Reading a nanobody interface on prefoldin subunit beta

The starting design is a nanobody of 118 residues, set against the helices of prefoldin subunit beta from a Candidatus Aenigmatarchaeota archaeon. Every structure here is a computed model, and every change in binding is a prediction rather than a measurement.

Target: MADESVEQEYLLLQQQLRNILIQKEALKLQIAEIDAALNELSRCEEENVYKLVGNVMIKKKKEEVEKELNEVKEDSQIRINSLESVEKDLIEKIKRIEEKLKSKVS

Starting binder: QVQLVESGGGLVQAGGSLRLSCAASGSISGGLDYGWYRQAPGKQRDFLAVILYNGLTSYADSVKGRFTISRDNAKNTAYLQMNSLKVEDTAVYYCAALDVENVLIDYWGQGTQVTVSS

Folding the sequences together gives this model.
């Protein structure tokens, strides 16, 4: 039926929205972990720290690690902004399909 | 590991058009989503457009109707068609690729300069 095709699009868009929200949440958790690490580094008086890379501990300068963490945080925020744009557009598309389905039922 | 190479930048007069390309190469374990961003001098990097692996697109309000993102999966390439260019579009334009299977992996190109003269 024609409803079957519209319902399939609706389900696909909902799945895409869920994936976008999961991606945003993962990035927000990454930022929270980075902020916690930066807070601990700000209280650390050692010149060097250890960074886990894969299963290897690598000694690095504290200032280098701080710079790297801030760069990852900035990139993560930029990605969240693009995901918010996709989220908005998906919500609008889903809303339009819901209106079509509602008008056919009523 | 994925490498991105942007091309197509340059000098153009206001009202003109440019088409940017972003070629992806390397180990692509899953599908890629592509995004275009830009950074003008003294400003933060701004989102412009994204195209998902399934073809869904989204645009920043500032470029809707003027810019079109597209992709060619056979060539692992994304494109940004920029029409009705304005002086305020002058920036370095960056391509990014996002691995749909791992949101924490992010690949950036080196950037291509776009300069719009009045």
């Amino acid at each position: 039926m024609a409803d079957e095709s519209v319902e399939q699009e609706y389900l696909l868009l909902q799945q895409q929205l869920r994936n976008i929200l999961i991606q945003k949440e993962a990035l927000k958790l990454q930022i929270a972990e980075i902020d916690a690490a930066l807070n601990e580094l700000s209280r650390c008086e050692e010149e060097n720290v250890y960074k886990l890379v894969g299963n290897v501990m690598i000694k690095k300068k504290k200032e280098e690690v701080e710079k790297e963490l801030n760069e990852v945080k900035e990139d993560s925020q930029i990605r969240i902004n693009s995901l918010e744009s996709v989220e908005k557009d998906l919500i609008e598309k889903i809303k339009r399909i819901e209106e079509k389905l509602k008008s056919k039922v009523s | 590991q994925v490498q991105l190479v942007e091309s197509g930048g340059g000098l153009v007069q206001a009202g003109g058009s440019l088409r940017l390309s972003c070629a992806a190469s390397g180990s692509i374990s899953g599908g890629l989503d592509y995004g275009w961003y830009r950074q003008a001098p003294g400003k933060q990097r701004d989102f412009l457009a994204v195209i998902l692996y399934n073809g869904l697109t989204s645009y920043a309000d500032s470029v809707k109707g003027r810019f079109t993102i597209s992709r060619d999966n056979a060539k692992n390439t994304a494109y940004l068609q920029m029409n009705s260019l304005k002086v305020e579009d002058t920036a370095v334009y960056y391509c990014a690729a996002l691995d749909v299977e791992n949101v924490l992996i992010d690949y950036w190109g080196q950037g291509t300069q776009v300069t719009v003269s009045s």

Numbering is sequential along each chain, not by an antibody scheme. The binder's framework residues Y37 and R45 rest on target I78, and F47 on target S82 and S85, while D61 and K64 form salt bridges with target K88 and D89. CDR2 lies along target S85 to L90, and CDR3 reaches target Q23, L27, Q30 and R79. Each mutant is built on and compared with the reference, the best design so far. Edits always name binder residues.

The first mutant, L104->R, replaces a CDR3 leucine lying against target L27 and Q30. Binding is predicted to be reduced. The model finds no reliable placement for the binder, perhaps because a charged side chain is a poor partner for target L27.

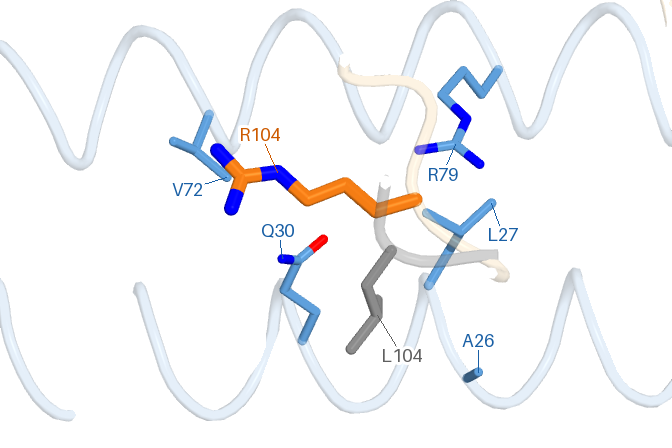
L104->R overlaid on the reference pose near target A26, L27 and Q30, with the old side chain gray, the new one orange and target residues blue. The close-ups each come from a single predicted structure, whose polar contacts are dashed; the text goes by what most predictions agree on, which may be fewer bonds.

V50->W/I105->W enlarges two residues that only graze target V86 and R79, respectively. Predicted affinity decreases sharply. No dependable pose emerges. A light contact need not mean there is room for a tryptophan, though either edit could be responsible.

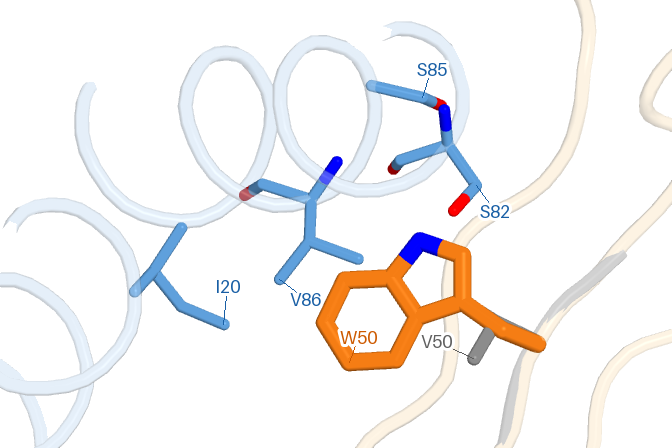
V50->W overlaid on the reference pose, with target I20, S82, S85 and V86.

D106->S changes a CDR3 aspartate that sits near target D75, another acid. In the model, association is favored over the reference. S106 brushes target R79, which now also contacts binder V103 and hydrogen-bonds to the backbone of binder D99 and I105, although the K64 salt bridge is lost. Removing the repulsion probably lets the loop settle. This mutant becomes the reference.

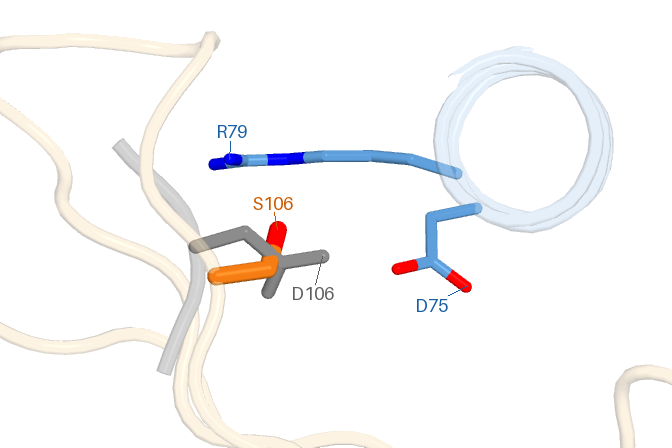
D106->S beside target D75 and R79.

In L56->M/D99->M, the old leucine touches target L90 and the aspartate's backbone bonds to target R79. The computed strength of binding persists, and the reference stays. M56 adds target V86, but M99 has no stable partner, and binder V103 and I105 lose their contacts with target R79. Gains and losses may cancel.

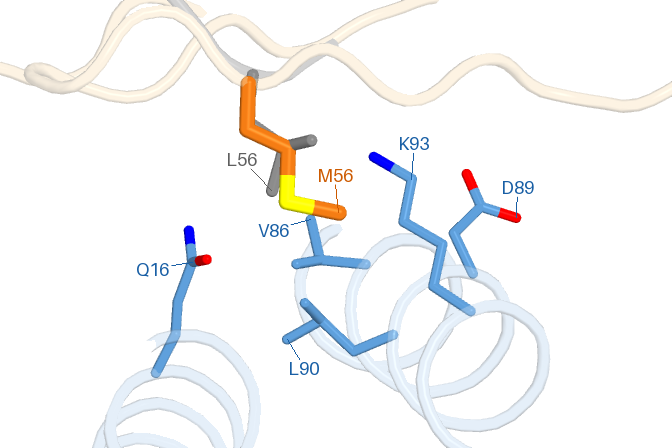
L56->M among target Q16, V86, D89, L90 and K93.

V50->F/L98->V alters a valine skimming target S82 and V86 and a leucine resting on target R79. Predicted binding is greatly reduced, and the binder cannot be placed with confidence. Both mutants with an aromatic at position 50 fare badly, which suggests crowding, but each carries another edit.

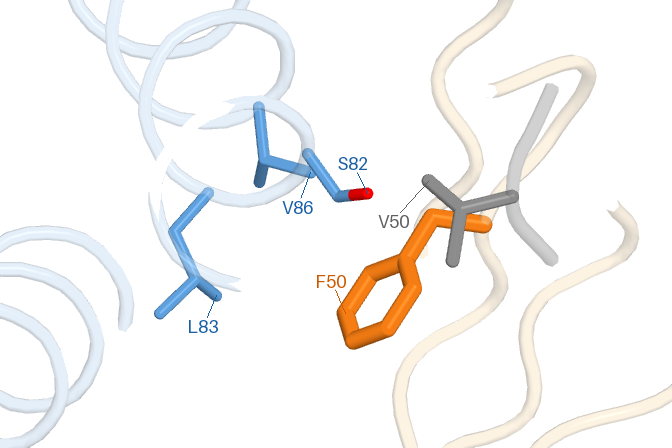
V50->F near target S82, L83 and V86.

Y59->R/D99->E changes two residues whose backbones hydrogen-bond to target S85 and R79, respectively. Affinity is expected to decrease. Both bonds disappear, with R59 only grazing target S85 and D89 and E99 finding no lasting contact. A side-chain swap can apparently disturb a backbone bond, presumably by shifting the loop.

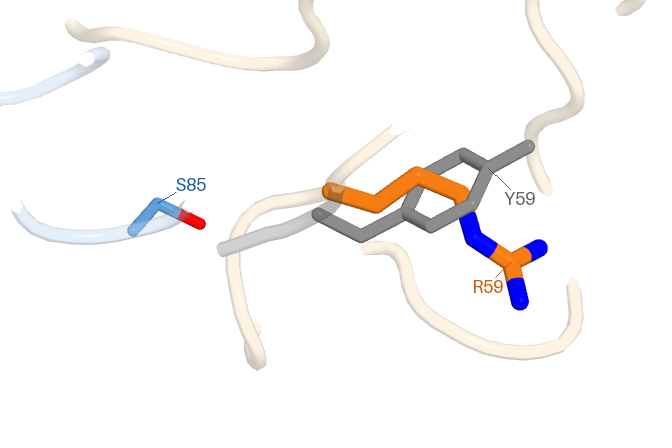
Y59->R next to target S85.

L98->H/D99->S edits neighbors that both meet target R79, one by packing and one through its backbone. The modelled association is favored over the reference, and both edits are kept. H98 still lies against target R79, while S99 makes no steady contact. Binder V103 and I105 let go of that arginine, but binder D33 forms a salt bridge with it, and binder L52 and L104 settle on target V86 and L27. The gain may come from this rearrangement, and neither edit can be credited alone.

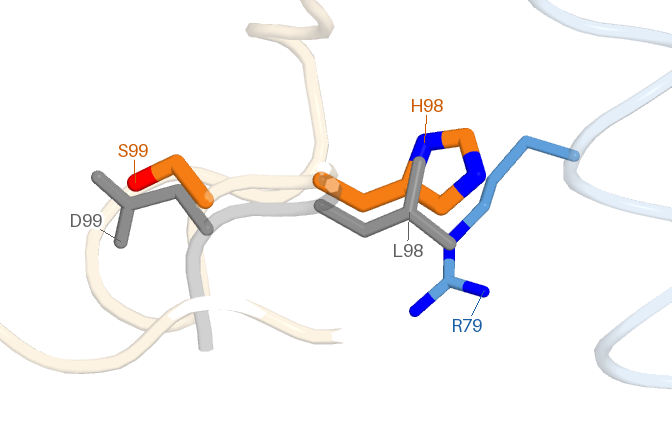
L98->H/D99->S around target R79.

L56->H replaces a leucine that now leans on target Q16. The predicted strength of binding holds, so the reference is retained. H56 contacts target V86 instead. With the methionine result, this suggests a tolerant position.

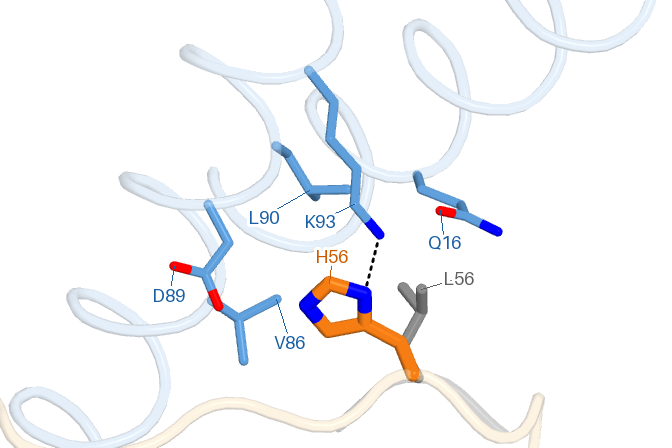
L56->H with target Q16, V86, D89, L90 and K93.

L52->F/L104->F exchanges one leucine on target V86 and another on target L27 and Q30. Binding is predicted to improve, making this the new reference. F52 spans target Q16, I20 and V86, bridging two helices, and F104 adds target A26. Binder Y37 gains packing and a hydrogen bond at target S82, and binder F47 reaches target V86. The broader nonpolar coverage likely outweighs the loss of the D33 salt bridge and of the bonds from binder S58 to target S85.

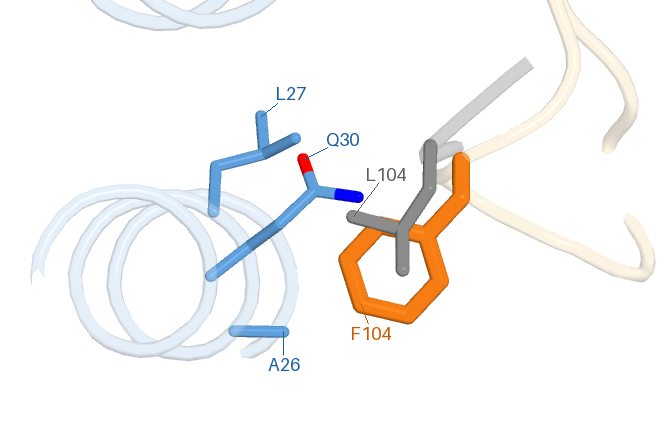
L104->F against target A26, L27 and Q30.

F52->N/S58->Y changes that bridging ring and a serine that touches target V86 and hydrogen-bonds to target D89. Computed affinity decreases steeply. N52 offers only a hydrogen bond to target Q16, and Y58 lies on target V86 and L90. The binder shifts, pulling its R45 and N54 off their partners. Lost packing at 52, added bulk at 58, or both may be the cause.

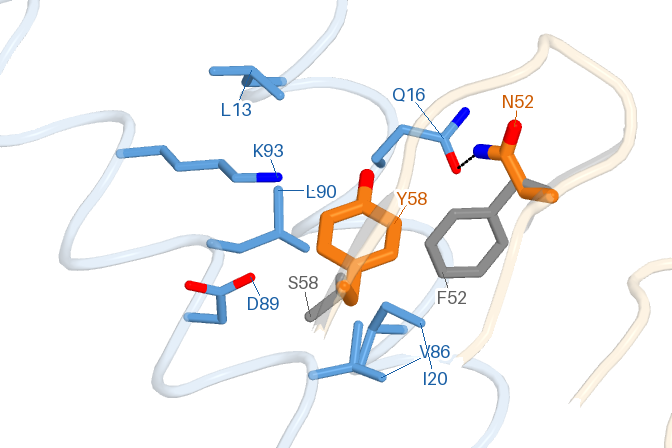
F52->N/S58->Y with target Q16, I20, V86, D89 and L90.

F52->H/F104->K replaces the rings covering target Q16, I20 and V86 and target A26, L27 and Q30. Association is predicted to be disfavored relative to the reference. H52 touches and hydrogen-bonds to target Q16 alone, and K104 keeps only target Q30. Both retain the polar partner and abandon the nonpolar ones, a plausible reason for the decline.

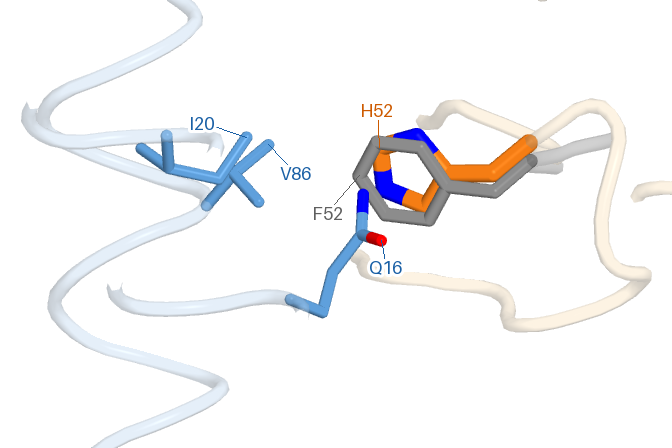
F52->H facing target Q16, I20 and V86.

S106->G removes a side chain that scarcely meets target R79. The modelled strength of binding shrinks greatly. G106 grazes target D75, and despite some new contacts elsewhere, binder Y37 loses target S82 and binder R45 loses target I78. Glycine is uncharged too, so avoiding repulsion is not enough. Its flexibility may unsettle the loop and the framework beside it.

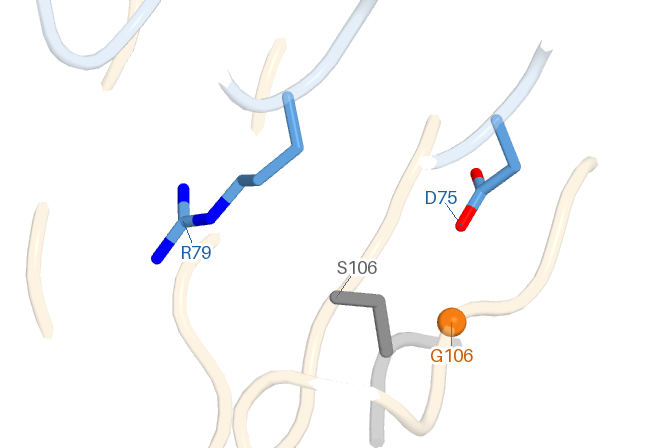
S106->G near target D75 and R79.

In Y59->R/V103->P, the tyrosine's backbone now bonds to target D89, and the valine sits on target Q23 and L27. Predicted binding is unchanged, and neither edit is kept. R59 just brushes target D89, and P103 retains only target Q23. The contacts do not explain why these losses cost so little.

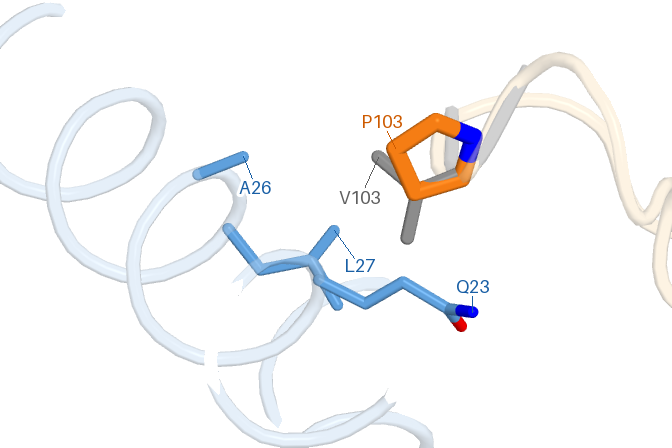
V103->P beside target Q23, A26 and L27.

F52->L/H98->L restores two original leucines, replacing the ring on target Q16, I20 and V86 and the histidine on target R79. Expected affinity decreases. L98 still lies on target R79, but L52 hardly reaches target Q16 and V86. Binder Y37 loses target S82 and binder F47 loses target V86, hinting that F52 helps seat the framework.

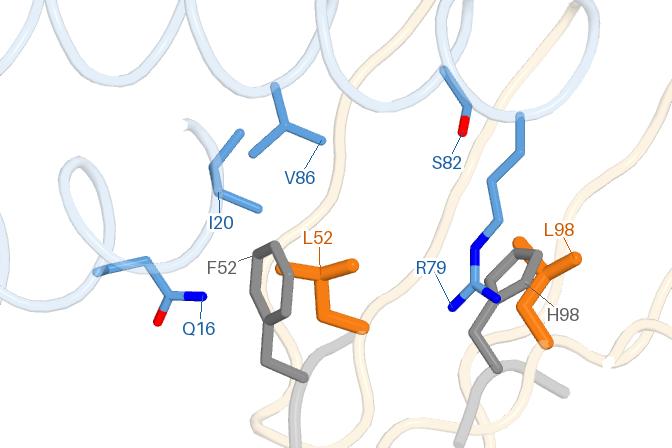
F52->L/H98->L with target Q16, I20, R79, S82 and V86.

S58->K/H98->E puts charges in place of the serine at target V86 and D89 and the histidine at target R79. The computed association is strongly disfavored. Although each new charge is opposite to a nearby target charge, no trustworthy pose results, so no contacts are available to explain the drop.

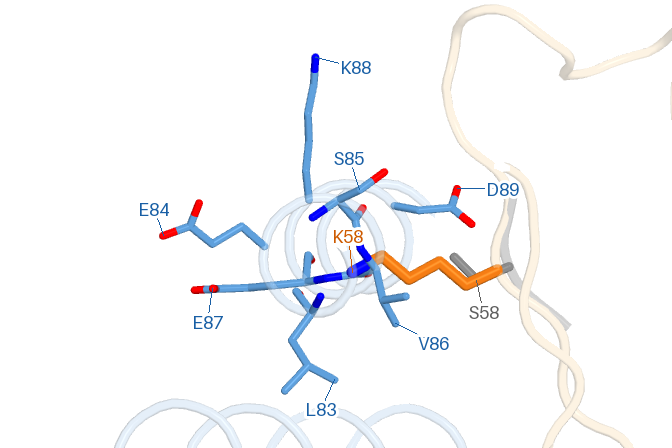
S58->K overlaid on the reference pose near target S85, V86, K88 and D89.

F52->L/H98->E again changes the residues on target Q16, I20 and V86 and on target R79. The predicted strength of binding shrinks sharply. E98 does form a salt bridge with target R79, but L52 makes only glancing contacts, and the same framework contacts are lost as with F52->L/H98->L. Those two mutants differ only at position 98, so glutamate fares worse there than leucine. Partly burying the acid may cost more than the bridge returns.

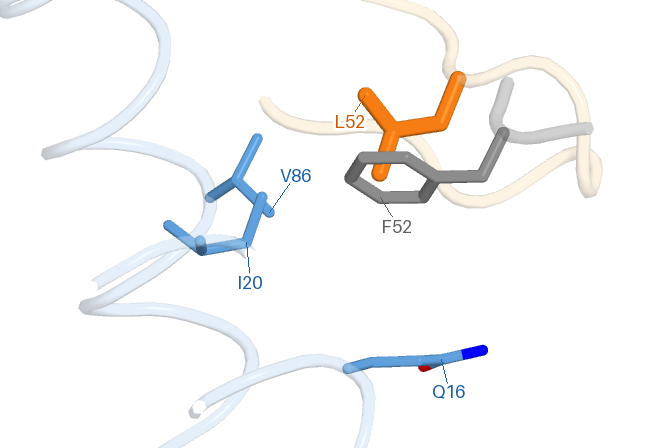
F52->L with target Q16, I20 and V86.

The best design overall carries L52->F/L98->H/D99->S/L104->F/D106->S. It is predicted to bind far better than the start, with a confidently modelled interface.

Final binder: QVQLVESGGGLVQAGGSLRLSCAASGSISGGLDYGWYRQAPGKQRDFLAVIFYNGLTSYADSVKGRFTISRDNAKNTAYLQMNSLKVEDTAVYYCAAHSVENVFISYWGQGTQVTVSS

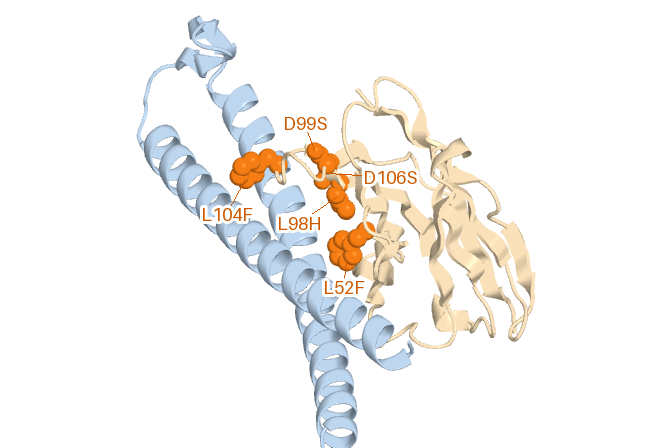
The whole final complex, with the target pale blue, the binder pale orange and the side chains that differ from the start as orange spheres.

For this target, the predictions favor nonpolar rings on two patches, with binder F52 across target Q16, I20 and V86 and binder F104 across target A26, L27 and Q30. They favor keeping binder Y37, R45 and F47 seated along target I78 to V86, with the small S58 bonded to target D89 and with D61 and K64 paired to the charges nearby. Near target D75 and R79, they prefer neutral binder residues, with serine at 106 and the combination of histidine at 98 and serine at 99. Binder position 56 appears to allow some variety.

The predictions argue against aspartate or glycine at binder position 106, a positive charge at 104, and glutamate at 98, even when it forms a salt bridge. Less certainly, because these edits come in pairs, they also discourage smaller or polar residues at 52 and bulky ones at 50 and 58.